A nanobody against a phage head-tail adapter protein

The surface this nanobody covers on the phage head-tail adapter protein from Bacillales consists of a strand, a nearby helix and neighbouring loops. It presents backbone hydrogen-bonding groups among aromatic, aliphatic and charged side chains.

Target sequence: MNEILFFPVVTTTKDELNQVEISEDFTRQVFCEKESISQDEFFKAGQNGFKPKCVLIVHLLDYQEEQKAKYREKEYSIYRTYERDDEKIELYCEVKSGG

Starting nanobody: QVQLVESGGGLVQAGGSLRLSCAASGRSGSFLSMGWYRQAPGKQRELVAAISNLGITSYGDFVKGRFTISRGNAKNTVYLQMNSLSVEDTAVYYCAAVRGYSIYPYPLKESEYRYWGQGTQVTVSS

Modelled complex:
Amino acid sequence: MNEILFFPVVTTTKDELNQVEISEDFTRQVFCEKESISQDEFFKAGQNGFKPKCVLIVHLLDYQEEQKAKYREKEYSIYRTYERDDEKIELYCEVKSGG
Amino acid sequence: QVQLVESGGGLVQAGGSLRLSCAASGRSGSFLSMGWYRQAPGKQRELVAAISNLGITSYGDFVKGRFTISRGNAKNTVYLQMNSLSVEDTAVYYCAAVRGYSIYPYPLKESEYRYWGQGTQVTVSS
Repeated sequence: MNEILFFPVVTTTKDELNQVEISEDFTRQVFCEKESISQDEFFKAGQNGFKPKCVLIVHLLDYQEEQKAKYREKEYSIYRTYERDDEKIELYCEVKSGG
Repeated sequence: QVQLVESGGGLVQAGGSLRLSCAASGRSGSFLSMGWYRQAPGKQRELVAAISNLGITSYGDFVKGRFTISRGNAKNTVYLQMNSLSVEDTAVYYCAAVRGYSIYPYPLKESEYRYWGQGTQVTVSS
């Protein structure tokens, strides 16, 4: 794996009015590999209303069931994951709507 | 790693019922799918039932409404309720699972399951 991605870290704070704020900062760096979306995945995801952009592959132990990742300064939503037989997990990604 | 342990198999008379359980242990994580396959002597292994992370179920054609798969509260356990059993249901029943999730239905082939139990024998006598 020669590339990196960042997973979000959720922080809970309070504002000046003592109201709870939740923030996400993409600061947890892991090694990754990027692959293109297969034609079969593009078709199946499209039938379900998703626009897949890539597959990001990380070590299984690095994945904590995050729903988002940042790769090369772009935020992605993870709509599907699949554990491989080599202790890696595939993260199927689309560009987050509005992001 | 994940270990799958089946239980609930045994001998039952035709027309009877059995409930199989499969518990997953080991590393935590969501299961994209858990399910049951069976293999009778001299036959290919075939899908009995599967349940996805979305709760979507699928059944082999031979089930014909007689079996029901469900997920336990802890989500690391699945059950197979088998009713109206016949001699043709005699087989070794295997629990199968793979980690992941999907926010839309994603049916799996047998080759896409990564973890397999050792199997539990179900024998239906006439």

All structures and effects on binding described here are computed predictions, not measurements. Residues are numbered sequentially along each chain, not by an antibody scheme, and belong to the nanobody unless marked as the target's.

In the starting model, CDR3 runs along the target strand, with R99, Y101 and I103 making backbone hydrogen bonds to target E83, T81 and Y79, respectively. Y104 reaches the helix, while CDR1 lies by target L60, L61 and E65. Each round applies its swaps to the best design so far.

Round 1. Versus the starting design, R27→Y + Y115→R is predicted to bind about equally well. In CDR1, R27 rests against target L60 and L61, whereas tyrosine hydrogen-bonds to target E65. In CDR3, R115 replaces the tyrosine's hydrogen bond to target E83 with a salt bridge, while R99 loses its own bridge to that residue. Gains and losses may cancel, and neither swap is kept.

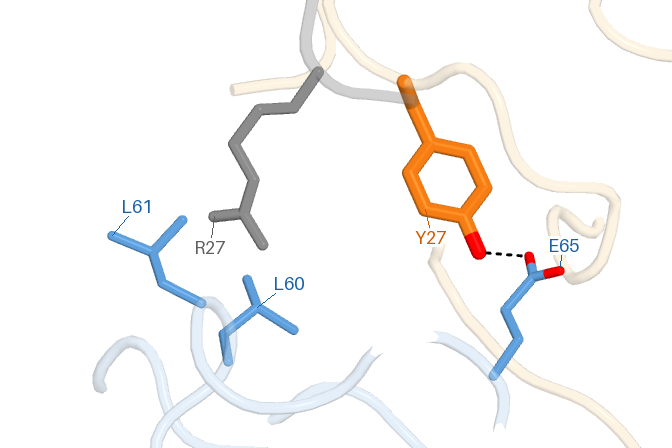
R27→Y near target L60, L61 and E65, with the old side chain gray, the new one orange and target residues blue. In every panel, a dashed line is a polar contact in that particular model; a bond that most other predictions lack is treated as absent in the text.

Round 2. With Y101→F, the nanobody likely ranks alongside the starting design in predicted binding. Removing the hydroxyl removes a hydrogen bond to the backbone of target I78. The ring now lies against target I78 and R80 as well as T81, and the backbone pairing survives. The added packing may offset the lost bond. The swap is not kept.

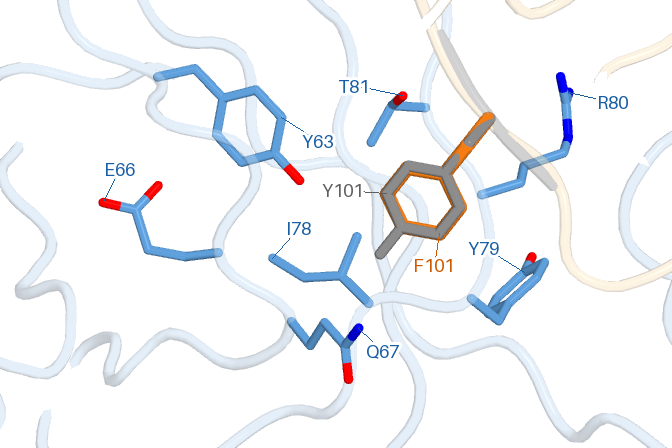
Y101→F beside target I78, R80 and T81.

Round 3. The sequence containing Y106→Q binds about as tightly as before in the model. Glutamine at this CDR3 position still contacts target R80 but lacks the tyrosine's hydrogen bond to it, and Y104 gains contact with the same arginine. That hydrogen bond appears dispensable here. The starting design stays.

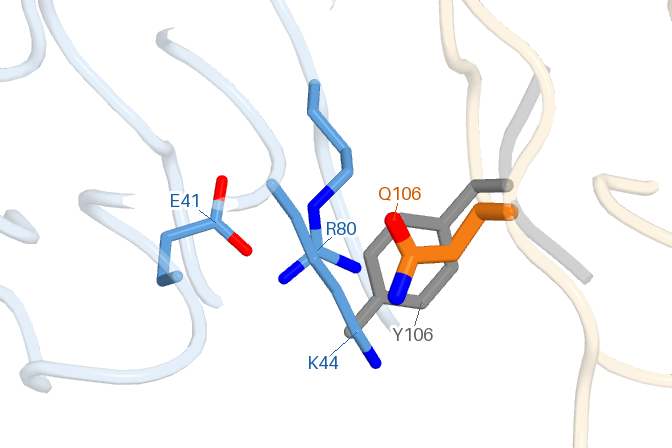
Y106→Q with target E41, K44 and R80.

Round 4. The prediction for I103→K is a large gain in affinity. Like isoleucine, lysine sits against target F50 and Y79 and pairs with the latter's backbone. Next door, Y104 gains contact with target K44 and R80. Lysine's long hydrocarbon stem can lie along aromatic rings while its charge stays in water, but such similar contacts do not explain the size of the gain. K103 is carried forward.

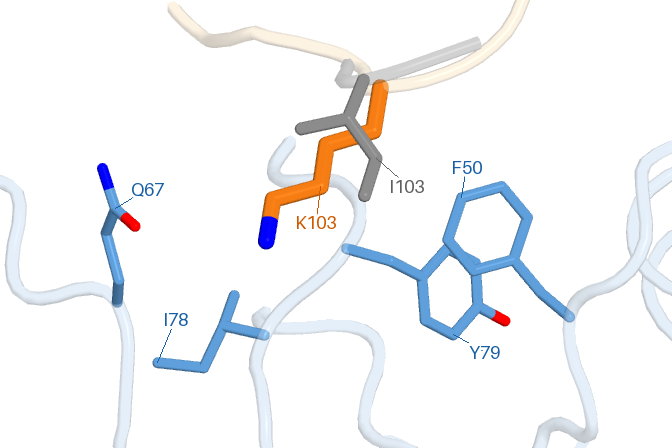
I103→K among target F50, Q67, I78 and Y79.

Round 5. When Y104→E is put into the nanobody, predicted affinity falls sharply. Tyrosine hydrogen-bonds to target E41 and fits against target K44, A45, N48, F50, Y79 and R80, spanning helix and strand. Glutamate retains only the contacts with target N48 and F50. It probably fills too little of this space, and its charge may be unwelcome near target E41. Y104 stays.

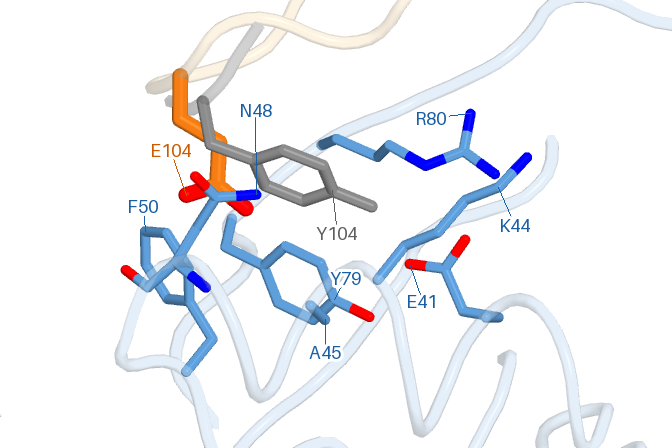
Y104→E with target E41, K44, A45, N48, F50, Y79 and R80.

Round 6. In short, R99→D gives much worse predicted binding. Arginine touches target L60 and forms a salt bridge with target E83. Aspartate preserves the backbone pairing but no longer reaches the leucine, and it places a negative charge close to the glutamate. Turning attraction into repulsion is the likely cause, and the swap is dropped.

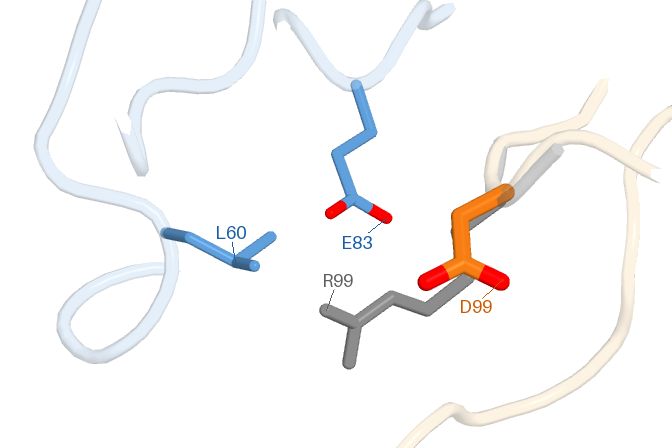
R99→D beside target L60 and E83.

Round 7. Versus the best design so far, S102→L is predicted to bind far worse. Either residue at this CDR3 position contacts target R80. With leucine, however, Y104 loses contact with target K44 and R80, and Y106 meets target K44 instead. The larger side chain may push the loop out of its seat, so that the cost falls on a neighbour. S102 stays.

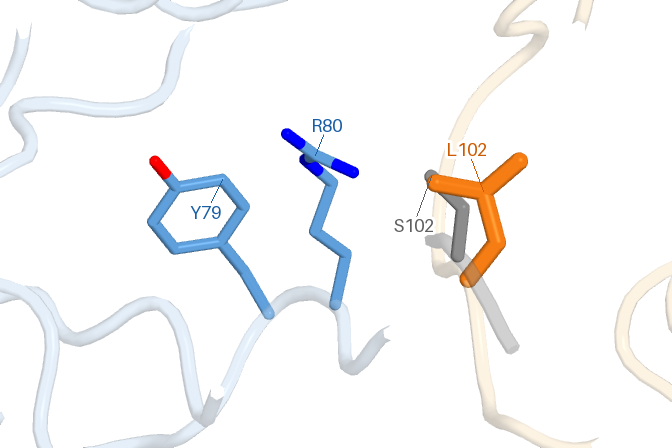
S102→L beside target Y79 and R80.

Round 8. With R114→K, the nanobody is expected to rank below the best design so far. Near the end of CDR3, arginine rests against target D85. Lysine keeps that contact, adds a salt bridge there, and touches and hydrogen-bonds to target Y82. These apparently favorable changes do not explain the loss, a reminder that added contacts need not improve a design. R114 stays.

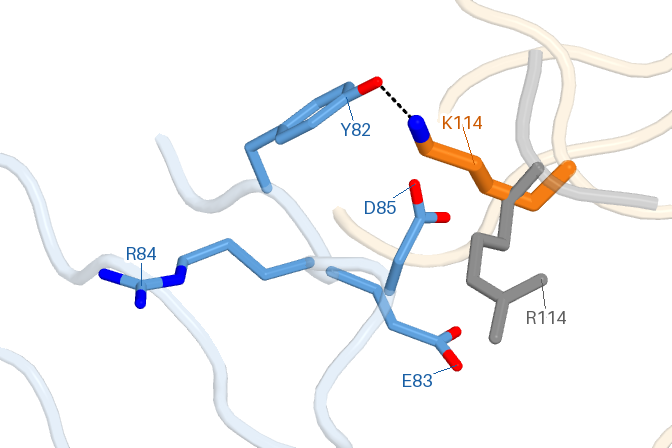
R114→K with target Y82, E83, R84 and D85.

Round 9. The sequence containing R27→W is predicted to bind more tightly. Arginine lies against target L61, whereas tryptophan only grazes target Y63 and E65. CDR3 also adjusts: Y101 gains hydrogen bonds to target Y63 and the backbone of target E66, V98 shifts from target Y82 to E83, and R99 loses its packing and backbone pairing with target E83. The benefit may come from this wider reseating more than from the indole's own contacts. W27 is carried forward.

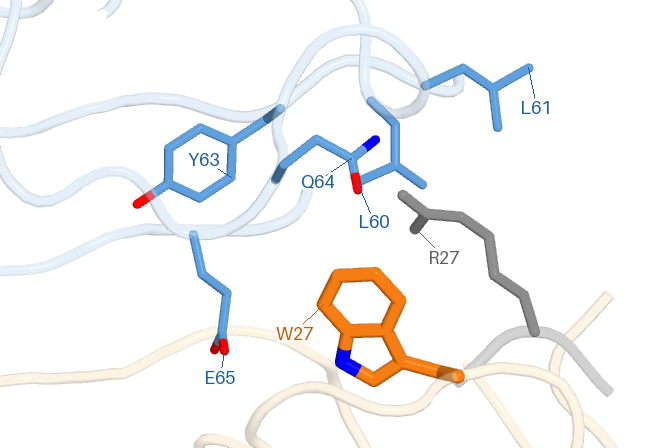
R27→W near target L60, L61, Y63, Q64 and E65.

Round 10. For S33→G + Y101→F, the model points to a gain in affinity. Position 33 in CDR1 makes no lasting target contact as either residue. F101 gives up the hydroxyl's hydrogen bonds but extends its packing from target I78, R80 and T81 to target E65, Q67 and Y79. W27 also settles against target Q64, and Y106 and E112 gain interactions with target Y82. Y101→F alone is neutral in round 2, but on a different background, so neither swap can take the credit. Both are carried forward.

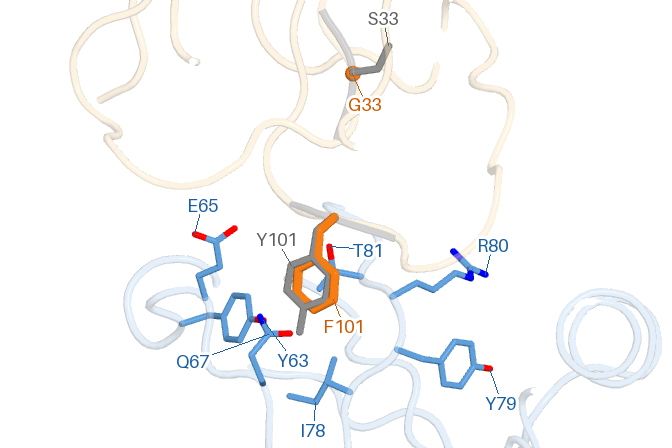
S33→G + Y101→F, with target residues including E65, Q67, I78, Y79 and T81.

Round 11. Putting K103→P + R114→K into the nanobody lowers predicted affinity greatly. Proline still touches target F50 and Y79, but it has no amide hydrogen, and the backbone bond to target Y79 disappears. K114 gains a salt bridge to target D85 while losing arginine's hydrogen bonds to target Y82 and the backbone of target E83 and R84. Broken strand pairing is a plausible cause, although round 8 suggests that lysine contributes too. Neither swap is kept.

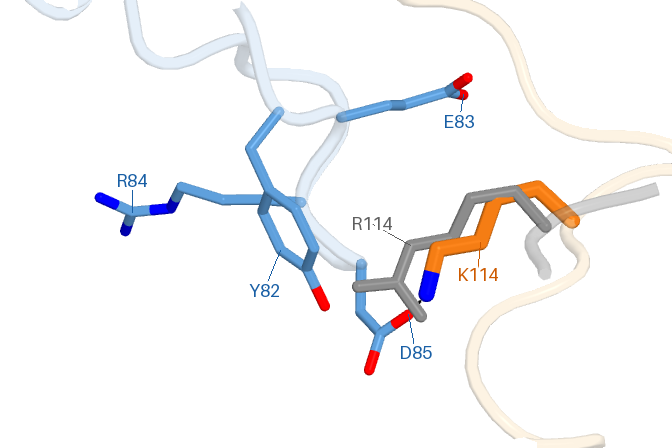
R114→K beside target Y82, E83, R84 and D85.

Round 12. In brief, Y106→Q leaves predicted binding about the same. Tyrosine now contacts target R80 and Y82, and glutamine keeps only the former. E112 also loses its hydrogen bond to target Y82. As in round 3, the ring seems to contribute little that glutamine cannot supply. The best design so far is unchanged.

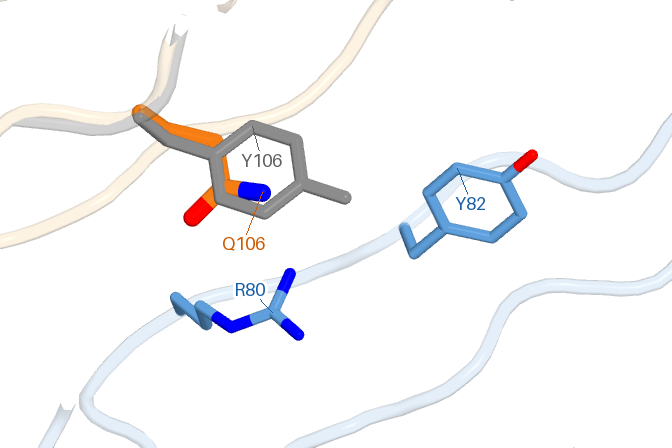
Y106→Q beside target R80 and Y82.

Round 13. Versus the best design so far, S30→G is modelled to bind about equally well. This CDR1 serine hydrogen-bonds to target E65 through both side chain and backbone. Glycine keeps the backbone bond, which suggests that the hydroxyl adds little. The swap is not kept.

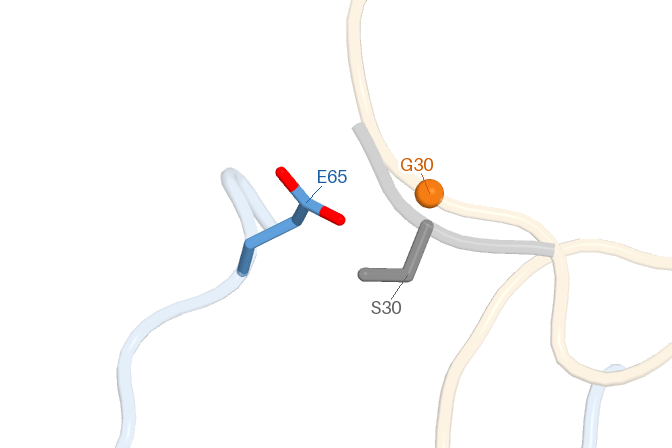
S30→G beside target E65.

Round 14. With W27→N + E112→W, the nanobody ranks far below the best design so far in predicted binding. Asparagine loses the tryptophan's contacts with target Q64 and E65 and finds no stable replacement. In CDR3, W112 lies against target Y82 without the glutamate's hydrogen bond. V98 and R99 also lose contacts around target E83 and L60. Either swap could be responsible, and both are dropped.

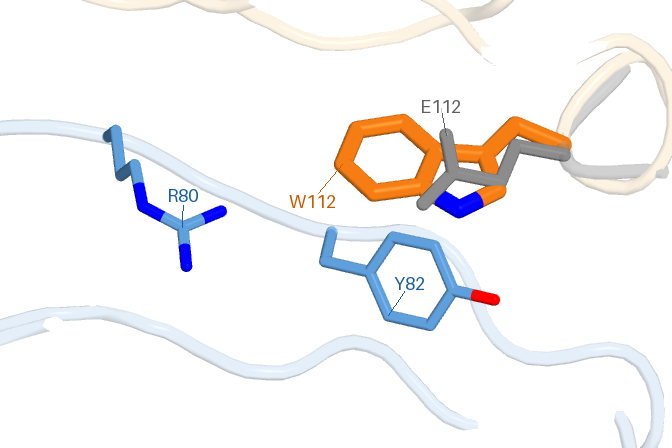
E112→W beside target R80 and Y82.

Round 15. The sequence containing P105→G is predicted to bind more loosely. Proline only brushes target N48, and glycine has no consistent contact. Yet F101, Y104 and Y106 lose interactions with target E65, R80 and Y82, respectively. Proline probably holds CDR3 in a shape that presents these neighbours, which flexible glycine would do less well. P105 stays.

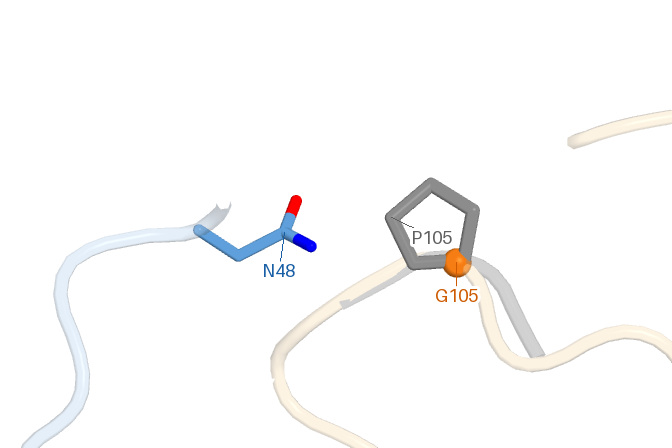
P105→G near target N48.

Round 16. The prediction for W27→Y + V98→N is a loss in affinity. Tyrosine exchanges packing against target Q64 and E65 for a hydrogen bond to the latter. In CDR3, asparagine scarcely reaches target E83, where valine rests. R99 gains a salt bridge to that glutamate but loses its backbone hydrogen bond to it. The new polar contacts may not repay the lost packing, though the swaps cannot be judged separately. Neither is kept.

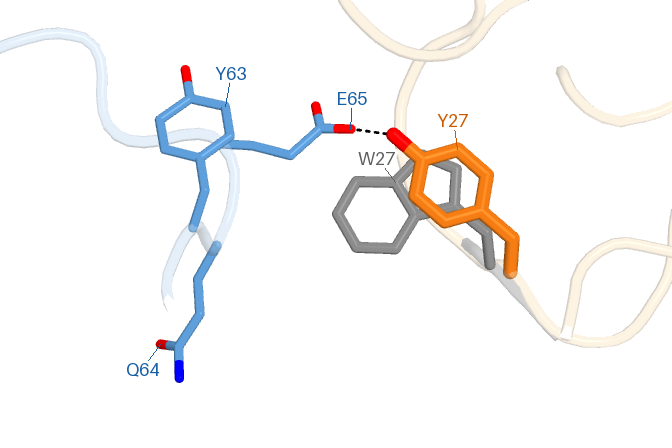
W27→Y near target Y63, Q64 and E65.

Round 17. When K103→I restores the starting residue, predicted affinity falls. The contacts with target F50 and Y79 again persist, while F101 loses target Q67, and Y106 and E112 lose interactions with target Y82. This agrees with round 4 in favoring lysine, perhaps through an effect on the rest of the loop, since the direct contacts offer no explanation. K103 stays.

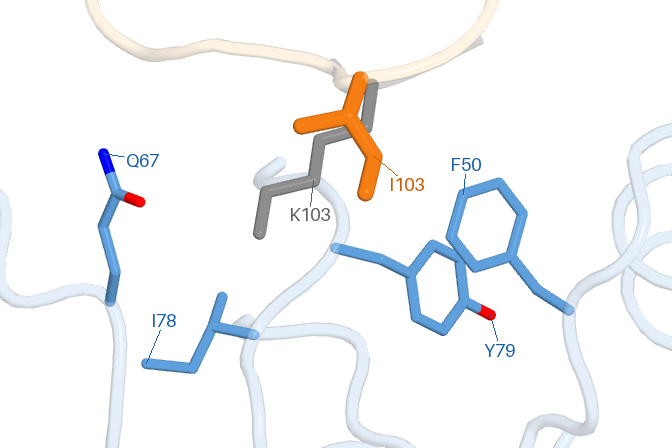
K103→I among target F50, Q67, I78 and Y79.

Round 18. Put simply, R114→N is expected to bind worse. Arginine stretches along target E83, R84 and D85, hydrogen-bonding to the backbone there and to target Y82. Asparagine keeps only a bond to the backbone of target E83. Since lysine also fares worse in round 8, arginine's combination of reach and a branched hydrogen-bonding tip seems to matter more than charge alone. R114 stays.

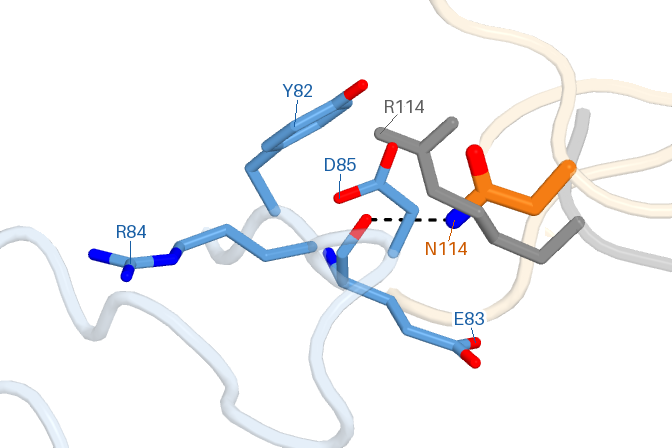
R114→N with target Y82, E83, R84 and D85.

The best design overall comes from round 10 and carries R27→W + S33→G + Y101→F + I103→K. It is predicted to bind far better than the start, and its interface is modelled with confidence.

Final nanobody: QVQLVESGGGLVQAGGSLRLSCAASGWSGSFLGMGWYRQAPGKQRELVAAISNLGITSYGDFVKGRFTISRGNAKNTVYLQMNSLSVEDTAVYYCAAVRGFSKYPYPLKESEYRYWGQGTQVTVSS

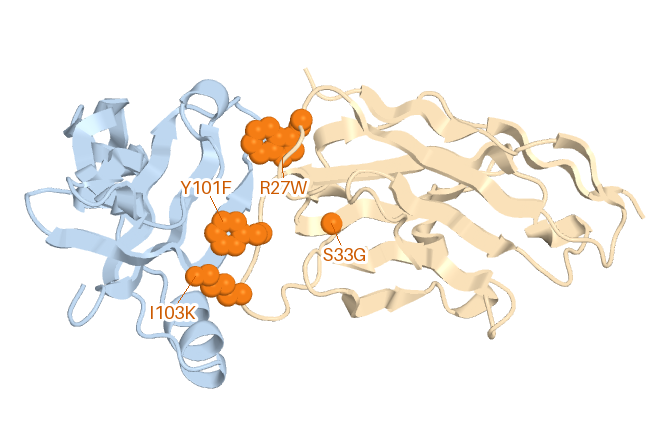
The whole final complex, with the target pale blue, the nanobody pale orange and the side chains that differ from the start as orange spheres.

Against this target, the predictions favor a CDR3 that pairs with the strand at target T81 and Y79 through the backbone of positions 101 and 103. The preferred side chains are an aromatic ring at 101, lysine at 103, and tyrosine at 104 to span the target's helix and strand. Arginine is favored at 99, near target L60 and E83, and at 114, along target Y82 to D85. A small serine at 102 and a rigid proline at 105 appear to support this arrangement. In CDR1, tryptophan is favored at 27, by target Q64 and E65, while G33 has support only in combination with F101. Position 30 tolerates glycine, and 106 tolerates glutamine.

The predictions argue against acidic residues at 99 or 104, leucine's bulk at 102, glycine at 105, and lysine or asparagine at 114. Proline at 103, though tested only alongside another swap, breaks the modelled backbone pairing and is probably best avoided too.